A nanobody against bacterial ribosomal protein uL22

An arginine stands on a helical face of uL22, a protein of the large ribosomal subunit in bacteria, offering a positive charge, hydrogen bond donors and a long flank to lean against. What do this residue and its neighbours ask of a nanobody?

Target sequence: MESQAKSRFLRTSPLKMRRVLNQIKGQNVELALNYLHFSPKRSADFIEKALRSAVANFFESYEGKKITTHDLYIKHVRVDGGPALRRFRPMSMGRVGRIRRRTSHLTIVIEDKVKE

Starting nanobody: EVQLVESGGGVVQPGRSLRLSCAASGFNISIFAMHWVRQAPGKGLEWIGNIDYKGKTNYNPSLKSLVTISRDDSTNTLYLQMNSLRAEDTAIYYCARDMIGIDRDPSDLRALDYWGKGTLVTVSS

In silico complex, binder last:
């Protein structure tokens, strides 16, 4: 049994996203939540919200068995590049500079399994 | 091992205040939403409120003015402050852990994976 959550147009780069995701790939959901919650990185907040949404989706569609977060594992994570946001910032001497801010699309898939 | 132990119950006079505690072990209370639920004699479970993983509180609208939920992350303890107690507040009070914590009806008790044994509060003159 598996479920997923997708978050689009996240205001962080795919590279920053992948650094945090690499720490939680294949892990138990409860251990991953603990890591993400206490991480100082901005990307961790986006990932935590998506992971919690995947858990909610799992229990919305699942009936009949007692399952806790100890039984759930991160099966797959994927980050795709989203559209770059063009931003203008004041610079010295009144100039306006142009900067490019990357966005990300995140997919997290979780599954239930009995394993160690 | 996940455990939740409620305390602070007892006999209290109407109009008084009481603070209940729930000591958690085996997990960090700050990463889950935590709930208070009560059961009056001969009645079903009634959701009181919760505090989510970001510290935001939600309350049963019928109890909102009478209760306050807080937590102390350093002692891993959840609290329920109850004011202006009435005889109808007589119940067993439970704390429970919410495995989801977001984007759902917080009063839906099916997502509560661990429960304490409860503490009895009797409001009697």
């Amino acid at each position: 049994m598996e479920s997923q959550a997708k978050s689009r147009f996240l205001r962080t780069s795919p590279l920053k996203m992948r650094r945090v995701l690499n720490q939680i790939k294949g892990q138990n959901v409860e251990l991953a939540l603990n890591y993400l919650h206490f991480s100082p990185k901005r990307s961790a907040d986006f990932i935590e919200k998506a992971l919690r949404s995947a858990v909610a989706n799992f229990f919305e569609s699942y009936e009949g068995k007692k399952i806790t977060t100890h039984d759930l594992y991160i099966k797959h994570v994927r980050v795709d590049g989203g559209p770059a946001l063009r931003r203008f910032r004041p610079m010295s001497m009144g100039r306006v500079g142009r900067i490019r801010r990357r966005t990300s699309h995140l997919t997290i898939v979780i599954e239930d399994k009995v394993k160690e | 091992e996940v455990q939740l132990v409620e305390s602070g119950g007892g006999v209290v006079q109407p109009g008084r205040s009481l603070r209940l505690s729930c000591a958690a072990s085996g997990f960090n209370i700050s990463i889950f939403a935590m709930h208070w639920v009560r059961q009056a004699p001969g009645k079903g479970l009634e959701w009181i409120g919760n505090i989510d993983y970001k510290g935001k509180t939600n309350y049963n609208p019928s109890l909102k003015s009478l209760v306050t939920i807080s937590r102390d992350d350093s002692t891993n303890t959840l609290y329920l402050q109850m004011n202006s107690l009435r005889a109808e507040d007589t119940a067993i009070y439970y704390c429970a852990r919410d495995m989801i914590g977001i984007d759902r009806d917080p009063s839906d008790l099916r997502a509560l994976d661990y429960w304490g044994k409860g503490t009895l509060v009797t409001v009697s003159s």

All structures and outcomes here are computed predictions, and none has been checked by experiment. Residues are numbered sequentially along each chain, with no antibody numbering scheme.

1. The binder's R97, in CDR3, forms a salt bridge with target E30. What does R97H do? Prediction: The variant ranks far worse than the start, and no reliable binding pose emerges. Histidine is shorter and mostly uncharged, so it probably cannot replace the bridge. R97 stays.

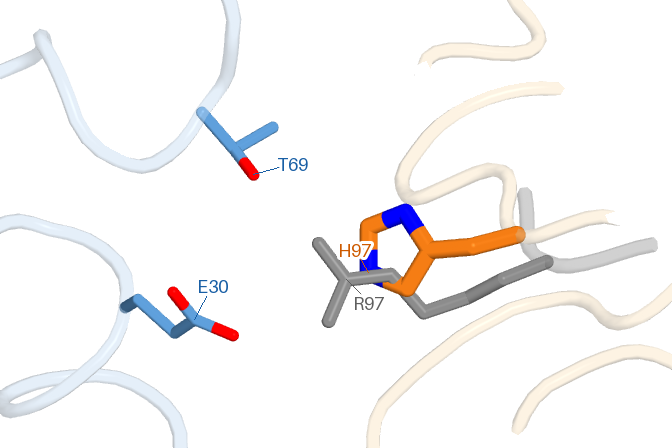
R97H beside target E30 and T69, with the old side chain gray, the new one orange and target residues blue. The close-ups each come from a single predicted structure, whose polar contacts are dashed; the description keeps to bonds found in a majority of the models.

2. In CDR2, the binder's K54 sits near another positive charge, target K49. How does K54T fare? Prediction: Predicted affinity falls, and the nanobody cannot be placed with confidence. Removing a repulsion might be expected to help, so the contacts do not explain this result. K54 remains.

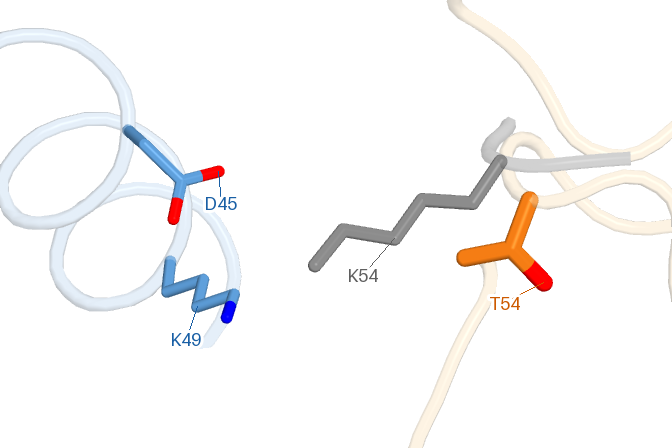
K54T with target D45 and K49.

3. N28, in the binder's CDR1, rests against target F38. What follows from N28S? Prediction: The ranking is about level. Serine also reaches F38, suggesting that either small polar residue serves. The starting design is retained.

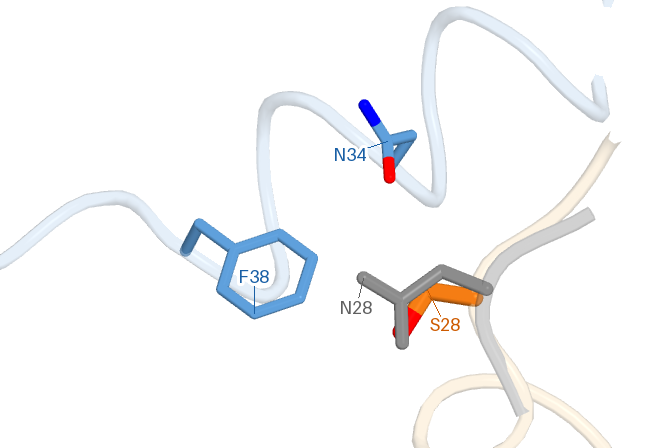
N28S with target N34 and F38.

4. Also in CDR1, F27 only grazes target E30. What happens when F27Y adds a hydroxyl? Prediction: Predicted affinity rises. Tyrosine still just brushes E30, but binder S30 gains a hydrogen bond to target H37, and binder F32 now meets target L33 and T69. The benefit may be indirect, through the seating of the loop. F27Y is carried forward.

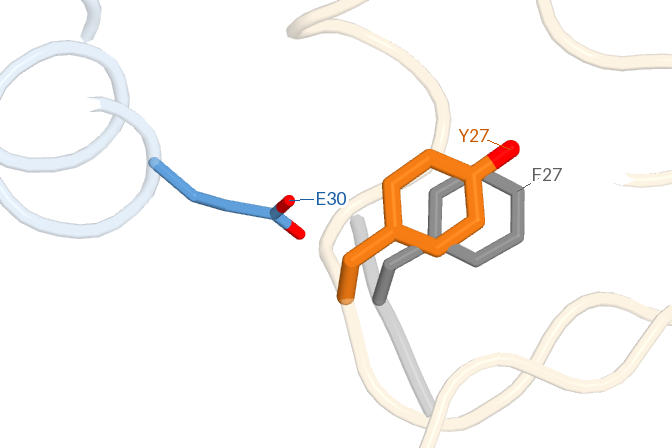
F27Y with target E30.

5. The binder's N28 touches target F38, while in CDR3 its M99 lies against target F59 and I67 and its I102 against target R52. What comes of N28L/M99R/I102G? Prediction: This variant ranks lower than the best design so far and is dropped. L28 keeps F38, R99 touches F59 and makes a backbone hydrogen bond to target T69, and G102 has no lasting contact. Binder S30 loses both hydrogen bonds to target H37, and binder I31 leaves F38. A loosened CDR1 may be the cost, but no single change can be blamed.

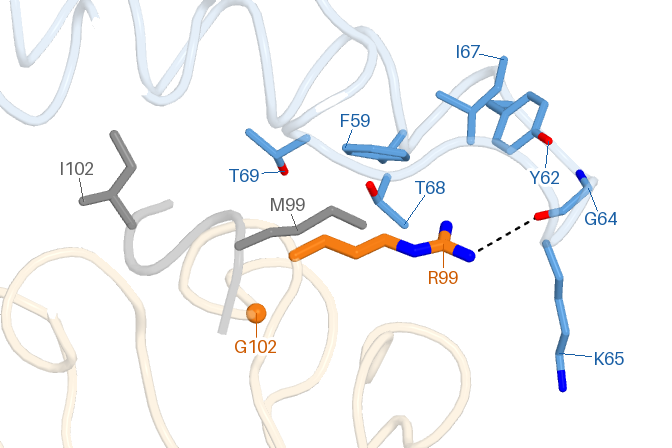
M99R and I102G, with target residues including F59, I67 and T69.

6. I31 in CDR1 nestles among target N34, H37 and F38, with its backbone hydrogen-bonded to target R52. Does I31V, one carbon smaller, matter? Prediction: It ranks higher. Valine keeps all those contacts and adds target L33, perhaps because the smaller branched side chain settles closer to the helix. I31V is kept.

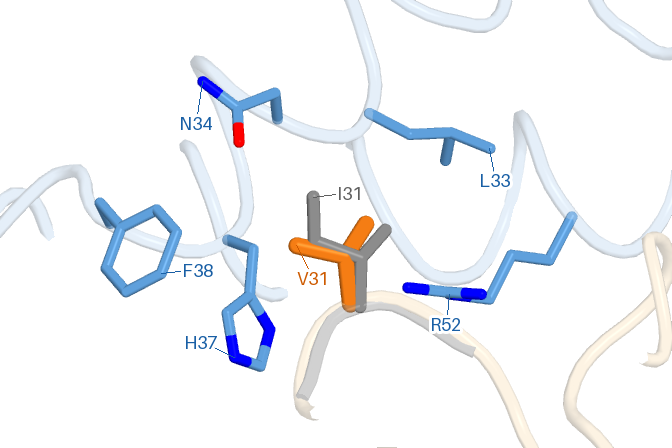
I31V with target L33, N34, H37, F38 and R52.

7. In CDR3, I100 leans on target A56. What if I100G removes the side chain? Prediction: Predicted affinity rises. The G100 backbone hydrogen-bonds to target R52, while binder I102 gains a backbone-to-backbone bond with R52 and contact with target K49. Glycine probably lets the main chain approach the helix, outweighing the renewed closeness of binder K54 to K49. I100G joins the design.

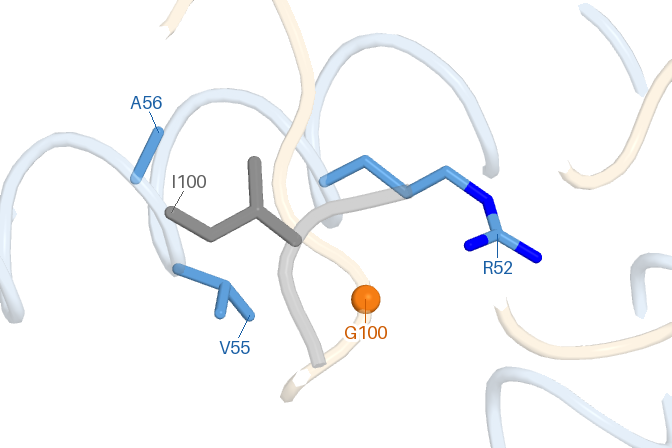
I100G with target R52, V55 and A56.

8. Farther along CDR3, S107 has no persistent contact with the target. What is the effect of S107G? Prediction: The variant ranks worse. Glycine finds no partner either, while binder N28 loses a hydrogen bond to target N34 and binder I102 parts from target K49. Extra loop flexibility is a possible cause. The change is set aside.

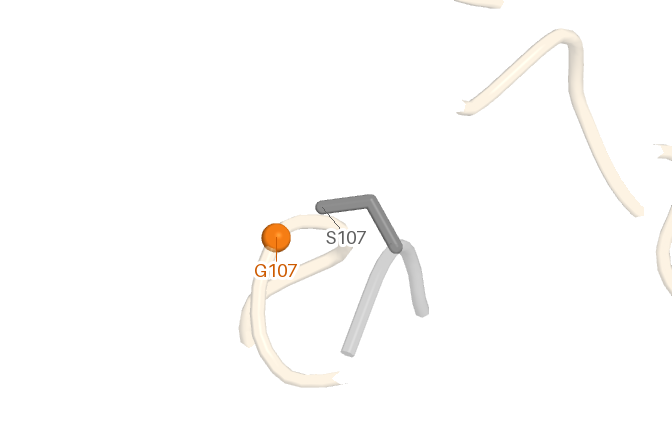
S107G, with no target residue near enough to be drawn.

9. Its CDR3 neighbour D108 lies against target F59. Where does D108F land? Prediction: Predicted affinity falls sharply. The new ring makes no stable contact with the target. Binder M99 gains target T69, but binder F32 loses it, binder Y53 leaves target H37, and binder N28 loses its bond to target N34. Replacing a small charged group with a bulky hydrophobic one seems to disturb the wider interface. D108 stays.

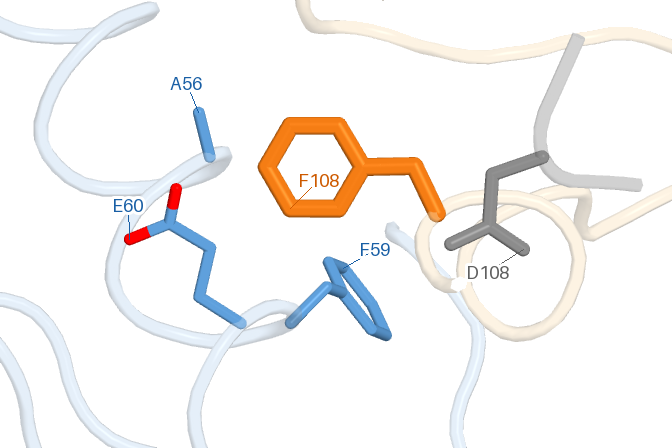
D108F with target A56, F59 and E60.

10. The binder's I102 touches target K49 and R52 and shares a backbone-to-backbone hydrogen bond with R52. What about I102T? Prediction: Predicted affinity is essentially unchanged. Threonine preserves both interactions with R52 but gives up K49, and binder K54 is no longer near that like charge. The backbone bond may count for more than the exact side chain. I102 is retained.

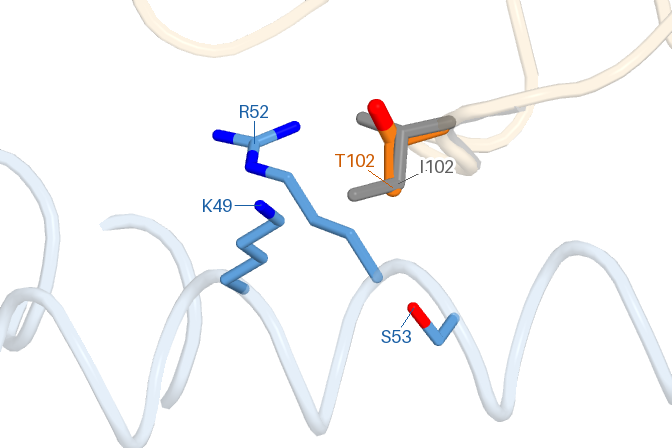
I102T with target K49, R52 and S53.

11. Within CDR3, M99 now touches target I67, while D105 and S107 have no steady partners on the target. How does M99N/D105R/S107G compare? Prediction: It ranks better, and all three changes are carried forward. N99 meets target F59 and makes a backbone hydrogen bond to target T69, while R105 and G107 remain unengaged. Binder R104 gains a hydrogen bond to target N57 and a salt bridge with target E60, and binder I102 adds target S53. Binder D108 and R110 leave F59, and binder K54 no longer adjoins target K49. The loop appears to rearrange, though no one change earns the credit. Since S107G alone ranks worse, its cost may be offset or depend on its neighbours.

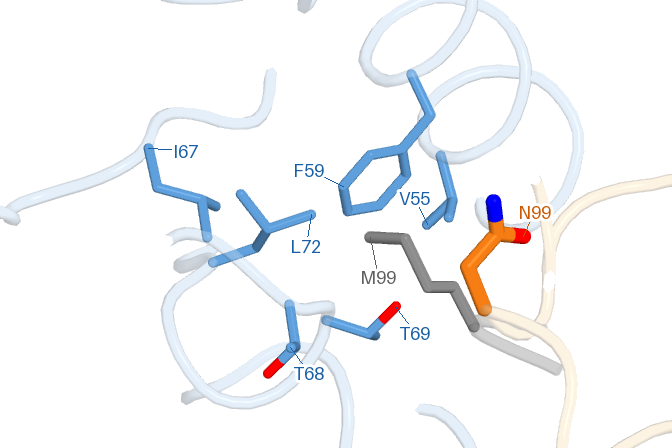
M99N with target residues including F59, I67 and T69.

12. The binder's N99 has its contact with target F59 and its backbone bond to target T69. What does N99F bring? Prediction: The variant ranks lower. Phenylalanine touches target V55, F59, I67, T68 and L72, and binder R110 and A111 also reach F59, but the bond to T69 disappears. Broader packing apparently fails to repay that loss. N99 stays.

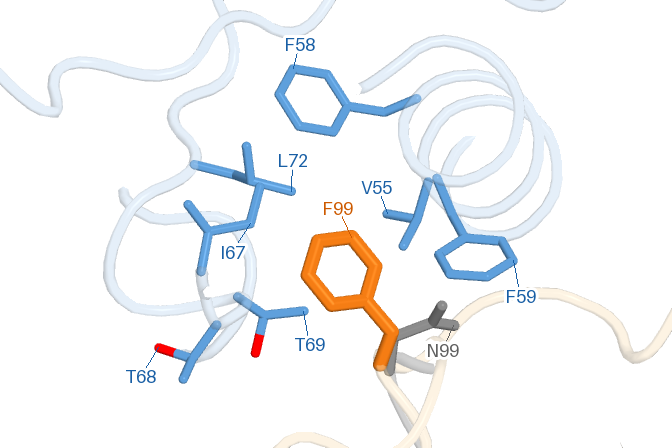
N99F with target residues including V55, F59, T69 and L72.

13. In the best design so far, N28 both hydrogen-bonds to target N34 and touches target F38. How does N28S fare in this setting? Prediction: The ranking hardly moves. Serine keeps F38 without the hydrogen bond, and binder I102 loses target S53, so neither lost contact seems decisive. N28 remains.

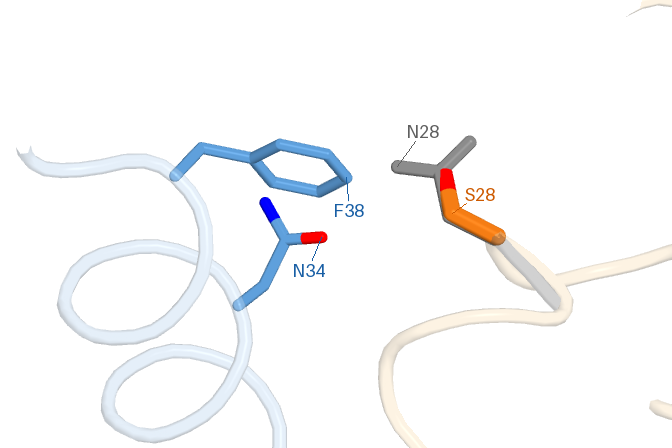
N28S beside target N34 and F38.

14. The ring of Y53, in CDR2, lies against target H37, E48 and R52. What happens with Y53L? Prediction: Predicted affinity falls steeply, and no dependable pose is found. Leucine probably lacks the reach and flat aromatic surface to span these residues. Y53 is kept.

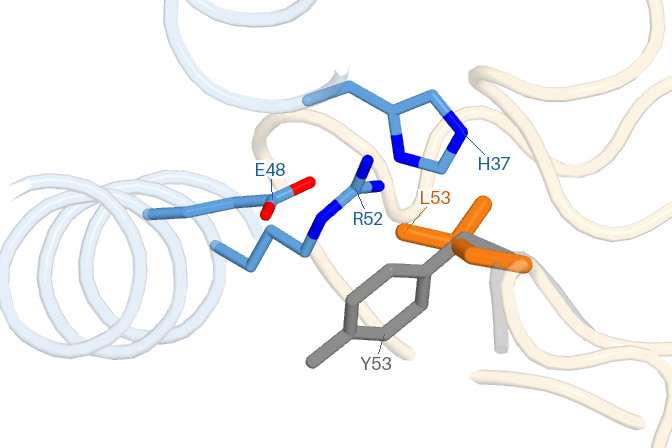
Y53L laid onto the earlier design's pose, with target H37, E48 and R52.

15. The binder's G100 bonds through its backbone to target R52. With CDR3 now altered elsewhere, what does G100I do? Prediction: It ranks far lower. Isoleucine contacts target V55, A56 and F59, but the backbone bonds from binder positions 100 and 102 to R52 vanish. Binder R104 loses its bond to target N57, and binder K54 again approaches target K49. As variant 7 suggests, this side chain likely props the loop away from the helix. G100 stays.

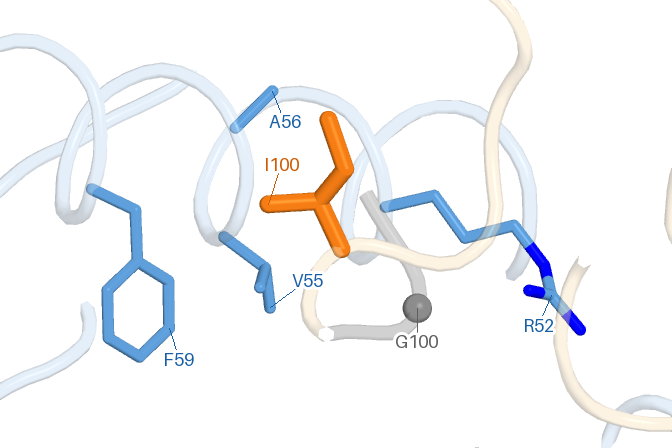
G100I with target R52, V55, A56 and F59.

16. S30 in CDR1 touches target H37 and hydrogen-bonds to it through both backbone and side chain. What is the result of S30Q? Prediction: Predicted affinity holds about steady. Glutamine keeps the backbone bond and rests on target F38 instead, while binder N28 loses its bond to target N34. The new packing may balance the losses. S30 is retained.

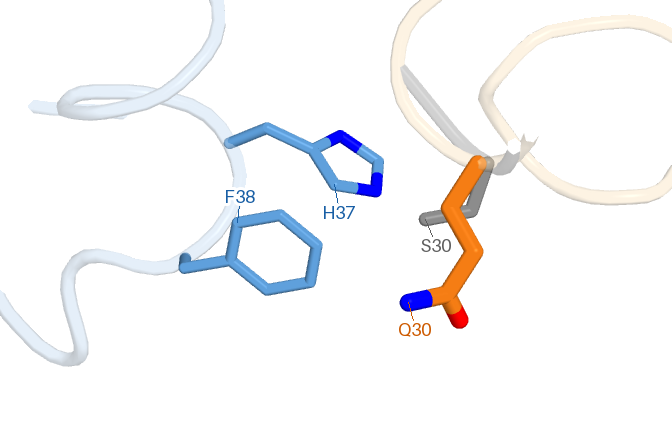
S30Q with target H37 and F38.

The best design overall is variant 11, which carries F27Y/I31V/M99N/I100G/D105R/S107G. It ranks far better than the start, and its interface is predicted with confidence.

Final sequence: EVQLVESGGGVVQPGRSLRLSCAASGYNISVFAMHWVRQAPGKGLEWIGNIDYKGKTNYNPSLKSLVTISRDDSTNTLYLQMNSLRAEDTAIYYCARDNGGIDRRPGDLRALDYWGKGTLVTVSS

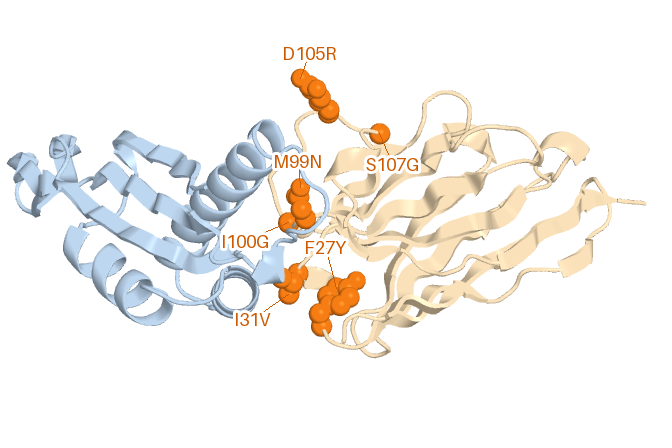
The whole final complex, with the target pale blue, the binder pale orange and side chains that differ from the start as orange spheres.

So what does this target want? The predictions favor a binder that brings its backbone to target R52, making hydrogen bonds from positions 31, 100 and 102. That goes with valine at 31, glycine at 100 and either isoleucine or threonine at 102, with the binder's aromatic Y53 alongside. They also favor arginines at binder positions 97 and 104, paired with target E30 and E60, and asparagine over phenylalanine at 99, where the backbone bonds to target T69. In CDR1, tyrosine is preferred at 27, while 28 and 30 tolerate the polar alternatives tried.

The predictions argue against giving up the binder's R97, Y53 or K54, and against large hydrophobic side chains at its positions 99, 100 and 108. On this surface, extra packing appears to be a poor trade when it costs backbone hydrogen bonds.